The binder covers a largely helical surface of the bacterial small ribosomal subunit protein bS20, where methionine, isoleucine and leucine side chains lie between glutamates on one side and arginines on the other. It is a minibinder of 86 residues, and it meets this surface mainly through its second and third helices.

Target sequence: MAHSKSAKKRIRQNEKRRLHNKALRSAAKTAIKKVMSAIEEGNLEEAKKLLPYAQKKIDKACKRNVIHKNNGARKKSRLYRLVQSISESKEES

Starting binder sequence: SRARKRLLRRVLRQVEGAENSLELIKVVAQSQQRVGYPREVRRAYIAAIKAFLAGAETRRARRRLRRAFRRLKRATIRALRRMLAQ

Predicted complex (target, then binder):
């Protein structure tokens, strides 16, 4: 028996949504990795430069419910604290 | 040299005095380019950053964070003491 026209459309739309959600999740992970790589190298200015881009990608994934909002908020907060802490003036000693 | 040994001793005191992961990561990150930490320290450093970003909301996450802190602290102290002995 052939499936309904509505059922075939739903299948195509679900696959399109799945691929888009995967791309959003991957973009957030990649942006976070770039910040971590800059920190690892001791390139603190680059880490500060990359931070807003990573925050934007996390927010976009949370808005689409690809990442749970609580997990996204925690990740943003901890990433911010890390970059700000290691970028603070050394004069504090 | 004198200047390098003075730097290494100062960093060693900061590492020994660090009481949490964020403090320890900060010391290592800010001294990395001047000290040039060996691979063992750099691996422990990455693990500590990952553990910090994972959070401390569960008992398992807190254990991971404490383990990564201790690993980084021990590896860094060991490396600094070896450098001072040269």

All structures and binding outcomes here are computed, and none has been checked by experiment. Each mutant is built on the incumbent, the best design so far, and compared with it. Mutations are always in the binder.

## Mutant 1

Q: Does Q33K/E57D make the starting design a better or a worse binder?

A: A better binder, by prediction. On helix 2, K33 still rests against target G42 but gives up the glutamine's hydrogen bond to its backbone. In a loop, the shorter D57 keeps the salt bridge to target R74. Binder I49, F52 and L53 gain packing against target I39, R81 and K75 respectively, while binder K50 eases off target M36. Helix 3 may sit more snugly, though neither mutation can be credited alone. Both carry forward into the new incumbent.

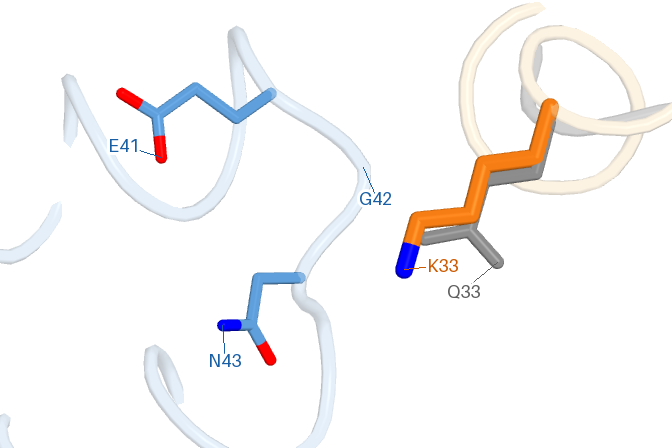
Q33K beside target E41, G42 and N43, with the old side chain gray, the new one orange and target residues blue. Here and below, any dashes link polar atoms that lie close in one sampled model; only those that persist from model to model count as bonds in the text.

## Mutant 2

Q: Does K33Y/I49V gain or lose affinity compared with the incumbent?

A: It loses a great deal of predicted affinity. In the incumbent, K33 touches target G42, and I49 on helix 3 lies against target M36, I39 and E40. The mutant has no reliable bound structure, so it is only an inference that valine, a carbon shorter, underfills this patch.

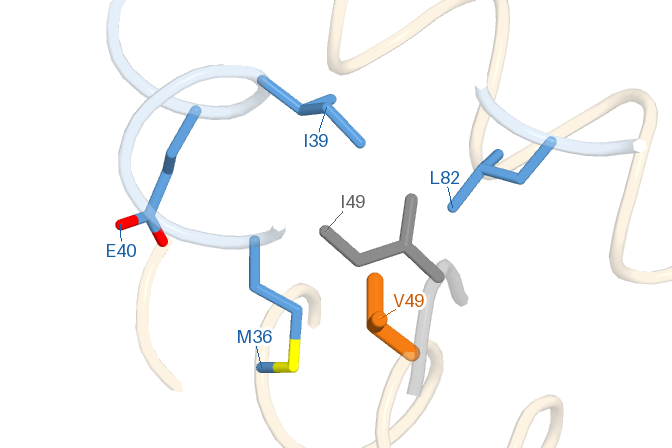
I49V with target M36, I39, E40 and L82.

## Mutant 3

Q: What is the verdict on L22F/K50N?

A: Strongly detrimental in the model. On helix 2, F22 adds target R81 to the leucine's contacts with L82 and S85, while N50 loses the lysine's faint touch on target M36 and E40. The binder shifts, and its A29 and K33 lose their packing on target I86 and G42. The bulkier ring may disturb the overall fit.

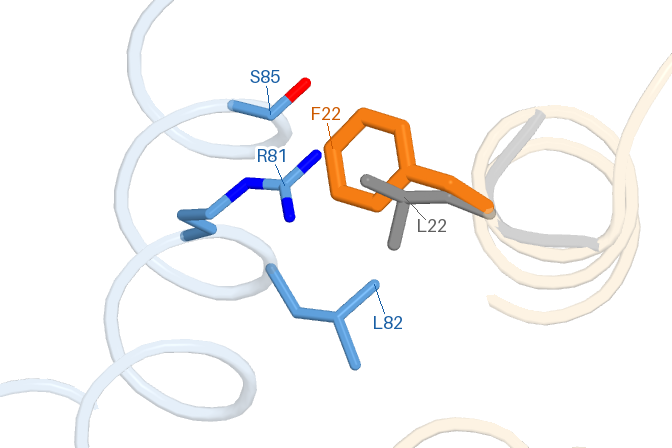
L22F near target R81, L82 and S85, with the old binder superimposed on the new pose.

## Mutant 4

Q: Would you expect a better or a worse binder from I46Y/A56S?

A: A worse binder is predicted. Position 46 on helix 3 trades packing on target E40 for M36, and loop residue S56 hydrogen-bonds to target R78, which alanine only grazes. Packing on target G42, I39 and R81 is lost elsewhere, which may outweigh the new bond.

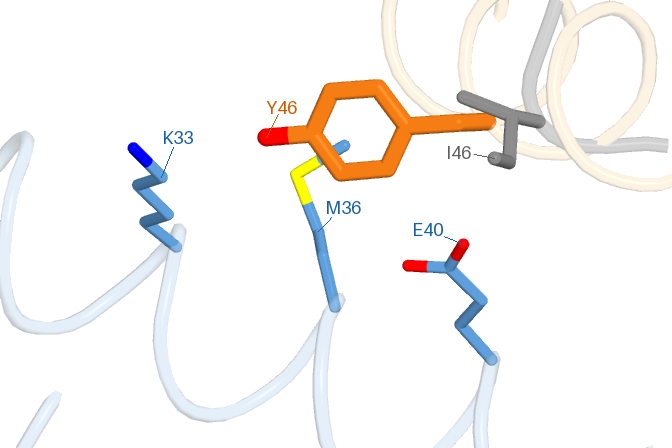
I46Y beside the target's K33, M36 and E40.

## Mutant 5

Q: Does affinity rise or fall with K50F/F52V?

A: Predicted affinity falls steeply. The incumbent's K50 hardly reaches the target, but F52 on helix 3 lies against target R78, R81 and L82. Valine plausibly cannot cover that leucine and the arginine stems as a ring does, although the mutant's placement is too uncertain to confirm this.

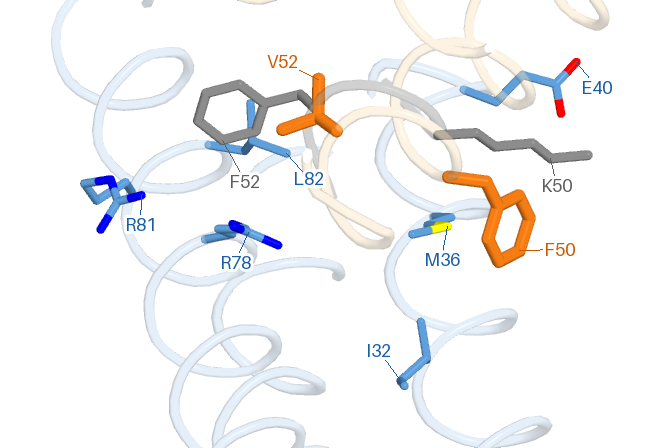
K50F/F52V with target M36, E40, R78, R81 and L82.

## Mutant 6

Q: How would you judge Q30G/Q32T?

A: Very harmful to modeled binding. On helix 2, Q30 hydrogen-bonds to the backbone of target I86 and E88, and glycine has no side chain to do so. T32 loses a faint contact with the target stretch from I39 to G42. Binder K26 gains contacts with target E88 and S89, apparently too little compensation, and glycine may also loosen the helix.

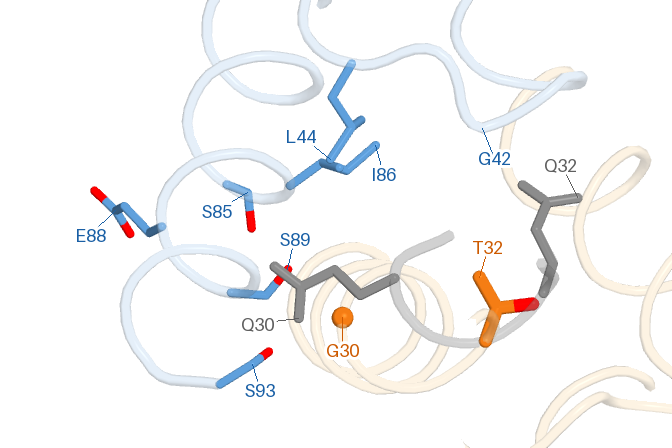
Q30G/Q32T with target G42, I86, E88, S89 and S93.

## Mutant 7

Q: Is the binder better or worse with Y45K/A56Q?

A: Worse, as computed. On helix 3, K45 keeps the tyrosine's hydrogen bond to the backbone of target I39 but loses its packing on E40. Q56 loses the alanine's light touch on target R78, and binder I25 leaves target L82. Keeping the hydrogen bond does not seem to make up for thinner packing.

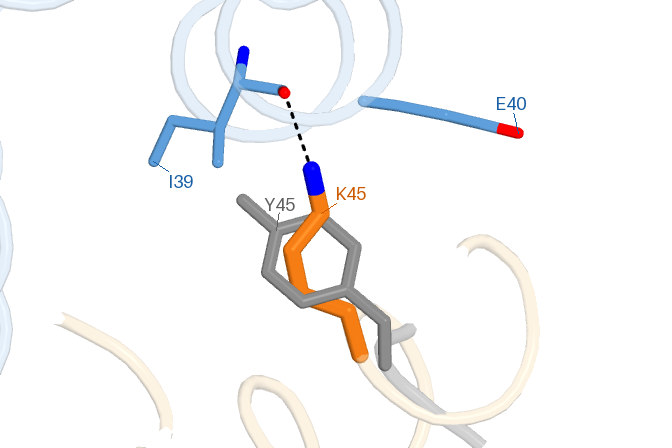
Y45K beside target I39 and E40.

## Mutant 8

Q: Does K50I/L53K gain or lose affinity?

A: It is predicted to lose heavily. Unlike the peripheral K50, the incumbent's L53 on helix 3 nestles among target M36, K75, R78 and L79. No dependable complex emerges for the mutant, but lysine would put a positive charge into a greasy site already flanked by positive charges.

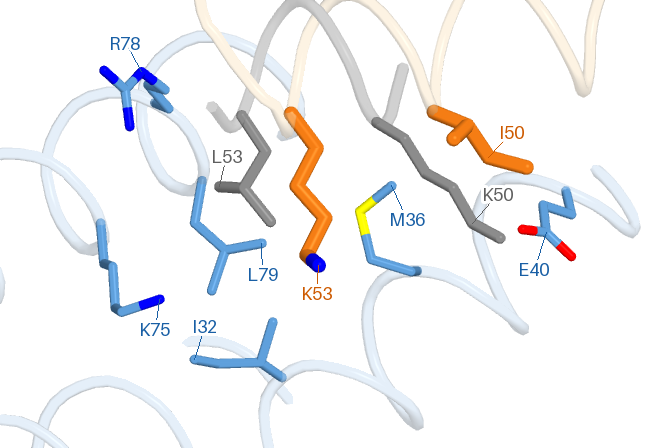
K50I/L53K with target M36, E40, K75, R78 and L79.

## Mutant 9

Q: What is the verdict on A29L/F52Y?

A: Severely detrimental, by prediction. In the incumbent, the small A29 on helix 2 meets target I86, and F52 covers target R78, R81 and L82. Leucine might crowd the first site, and tyrosine's hydroxyl might be awkward to bury in the second. With no trustworthy pose, both ideas remain guesses.

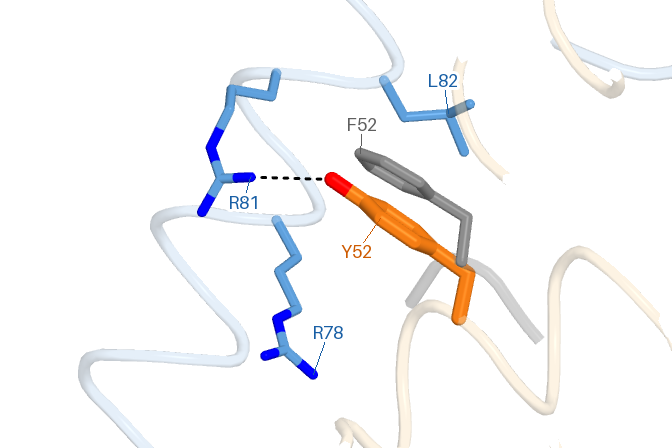
F52Y with target R78, R81 and L82.

## Mutant 10

Q: Does L53D/A56G give a better or a worse binder?

A: A far worse one in the model, which cannot place it with confidence. Aspartate might seem suited to target K75 and R78, but it probably cannot replace the leucine's packing on target M36 and L79. Glycine at 56 removes a methyl group near target R78 and may slacken the loop.

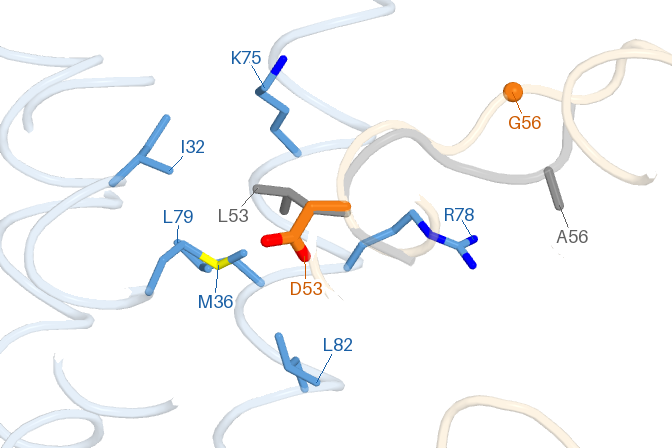
L53D/A56G overlaid on the incumbent's pose, with target M36, K75, R78 and L79.

## Mutant 11

Q: Which way does affinity move with L22I/G55S?

A: Sharply down, as computed. I22 keeps target L82 and S85 and adds R81. In the loop, where glycine only brushes target R78, S55 meets target N71 and K75 and forms a backbone hydrogen bond to R74. However, binder F52 comes away from target R81 and L82, so the new contacts may be made at the expense of more valuable packing.

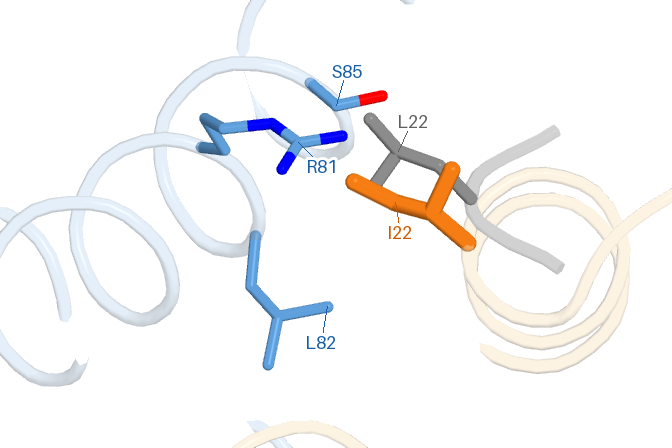
L22I beside target R81, L82 and S85.

## Mutant 12

Q: Is I49K/L53E beneficial, detrimental or neutral?

A: Highly detrimental to predicted binding. The incumbent's I49 and L53 both press on target M36, and reach target I39 and L79 respectively. The new charges could in principle pair with target E40 and R78, yet no convincing complex forms. Loss of hydrophobic cover is the likely reason.

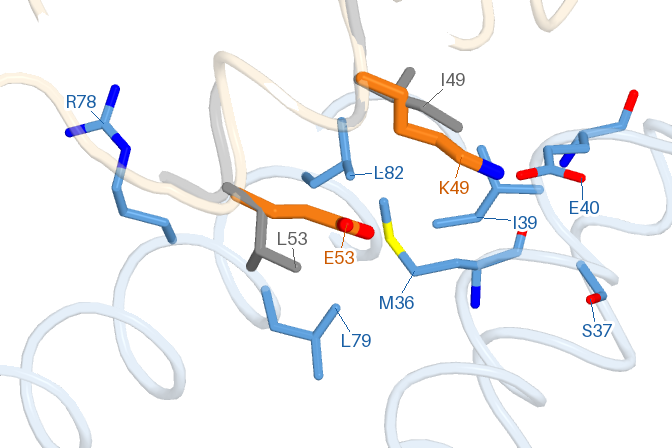
I49K/L53E overlaid on the incumbent's pose, with target M36, I39, E40, R78 and L79.

## Mutant 13

Q: Does L22H/Y45P turn this into a better or a worse binder?

A: A much worse binder is predicted, with its position unresolved. Histidine is more polar than the leucine that lies on target L82 and S85. Proline removes the tyrosine that meets target I39 and E40 and, lacking a backbone NH, may distort helix 3.

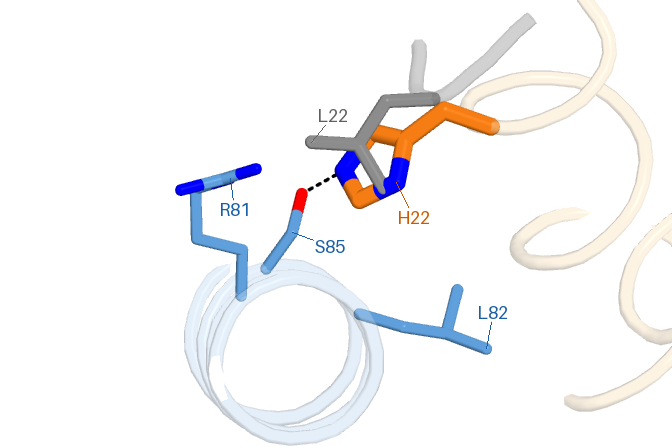
L22H with target R81, L82 and S85.

## Mutant 14

Q: Is affinity gained or lost with L22G/F52Y?

A: Much of the modeled affinity is lost. G22 no longer touches target L82 or S85, and Y52 keeps target L82 but lets go of R78 and R81. Binder I25 also loses target L82. Together the mutations appear to strip packing from this target helix.

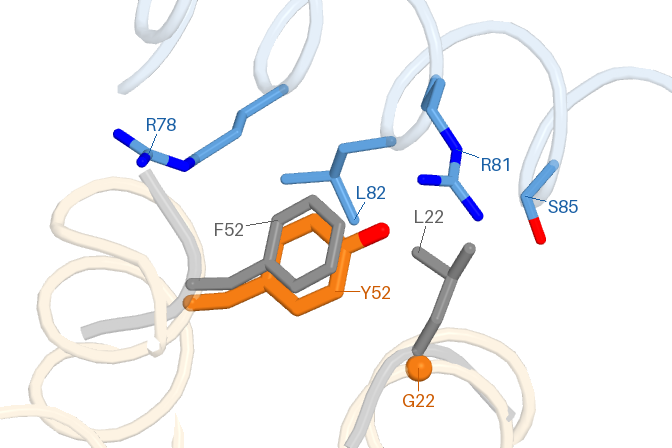
L22G/F52Y with target R78, R81, L82 and S85.

## Mutant 15

Q: What is your verdict on Q30M/K33Q?

A: Detrimental, by prediction. M30 lies against target I86 but cannot make the glutamine's hydrogen bonds to the target backbone. Position 33, back to its starting glutamine, now only skims target E41 and G42. As with Q30G, lost hydrogen bonds are a plausible cost, though the reversion may contribute.

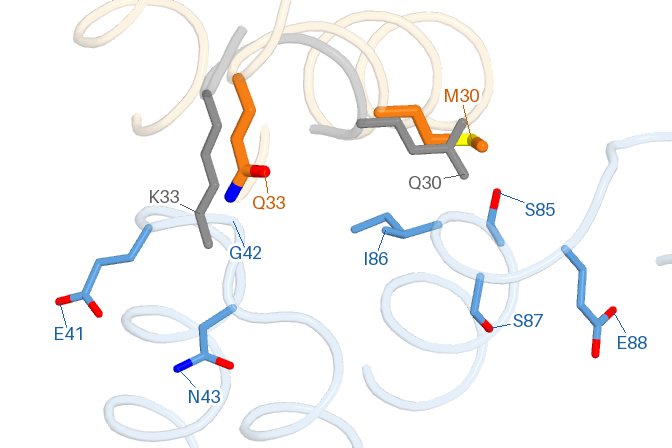
Q30M/K33Q with target E41, G42, I86 and E88.

## Mutant 16

Q: Is I46T/I49V a better or a worse binder than the incumbent?

A: Far worse, as modeled. T46 loses target E40, and V49 keeps target M36 but no longer reaches I39 or E40. The binder shifts, and its A29 and K33 lose packing too. Both mutants containing I49V fare badly, which suggests that the site needs isoleucine's reach, although neither tests it alone.

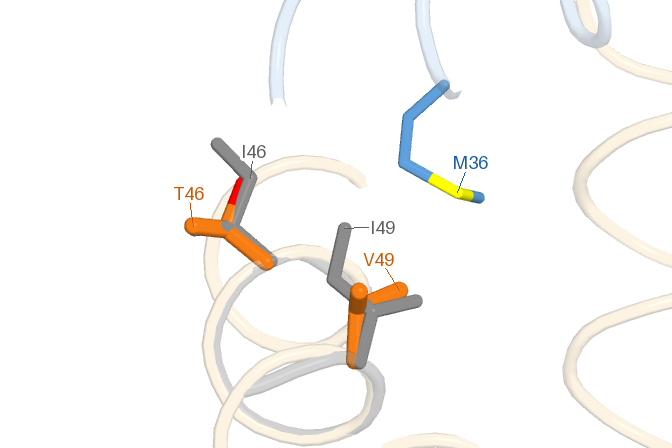
I46T/I49V near target M36, with the old binder superimposed on the new pose.

## Mutant 17

Q: Does Y45L/A48N gain or lose affinity?

A: It gains predicted affinity. L45 gives up the hydrogen bond to the backbone of target I39 but keeps packing on E40, the reverse of Y45K, hinting that packing matters more here. Position 48, also on helix 3, has no stable contact before or after. Binder Q30 and Q32 gain packing on target L44 and E41, and binder K33 hydrogen-bonds to target N43, while binder A29 and F52 shed contacts. The two mutations cannot be separated, and both join Q33K/E57D in the new incumbent.

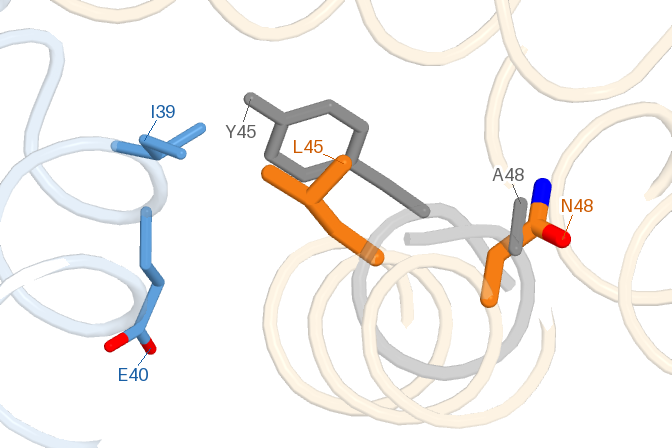
Y45L/A48N with target I39 and E40.

## Mutant 18

Q: How would you judge K26Y/Q30I?

A: Strongly detrimental in the prediction. On helix 2, Y26 stays against target S85 and I86 and hydrogen-bonds to S89, but the lysine's salt bridge to target E88 is gone. I30 loses the hydrogen bonds to the target backbone and scarcely reaches L44 or I86. The original polar pairings seem to suit this end of the target helix better.

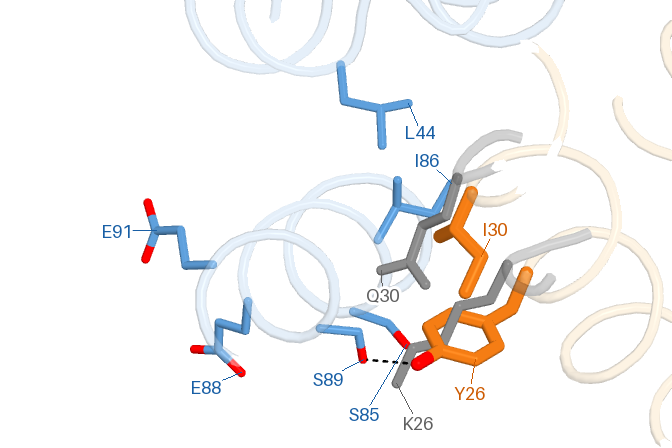
K26Y/Q30I with target L44, S85, I86, E88 and S89.

## Mutant 19

Q: Does E16Q/Y37F make a better or a worse binder?

A: Neither; predicted binding stays comparable. Position 16 on helix 1 and position 37 in a loop make no lasting target contact before or after, which probably explains why removing a charge and a hydroxyl matters little. The incumbent stays.

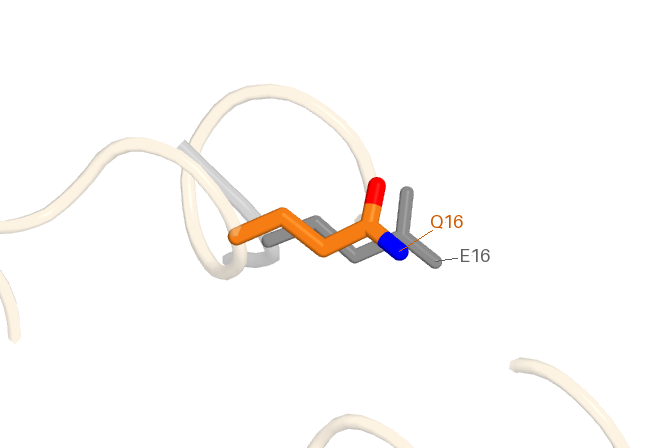
E16Q, with no target residue near enough to draw.

## What the target asks of a binder

The best design overall is mutant 17, which carries Q33K/Y45L/A48N/E57D. It is predicted to bind far better than the starting design, and its interface is modeled with confidence.

Final binder sequence: SRARKRLLRRVLRQVEGAENSLELIKVVAQSQKRVGYPREVRRALIANIKAFLAGADTRRARRRLRRAFRRLKRATIRALRRMLAQ

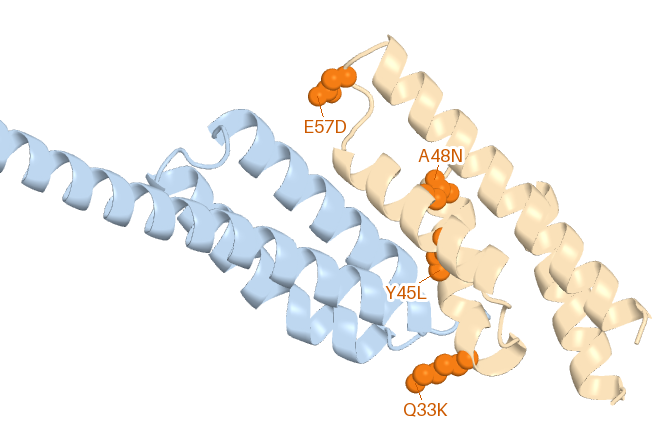
The final complex, with the target pale blue, the binder pale orange and the side chains that differ from the start as orange spheres.

Because the mutations come in pairs, lessons about single positions are inferences. The predictions favor a hydrophobic center: isoleucine at binder position 49 against target M36 and I39, leucine at 53 against target M36, R78 and L79, and phenylalanine at 52 against target R78 and L82. Binder L22 and I25 complete the cover of target L82, while aliphatic side chains at binder positions 45 and 46 lie along target E40.

Around that center, they favor matched polar groups. Binder K26 and R42 pair with target E88 and E40, and binder D57 with target R74 and R78. Glutamine at binder position 30 bonds to the backbone of target I86 and E88, and lysine at 33 meets the target loop at G42 and N43.

The predictions argue against charges at binder positions 49 and 53, smaller side chains at 46, 49 and 52, glycine or proline in the contacting helices, and nonpolar replacements for Q30. Even conservative changes such as L22I and F52Y appear only in mutants that fare much worse, and a new contact at the edge is not expected to pay if the central packing loosens.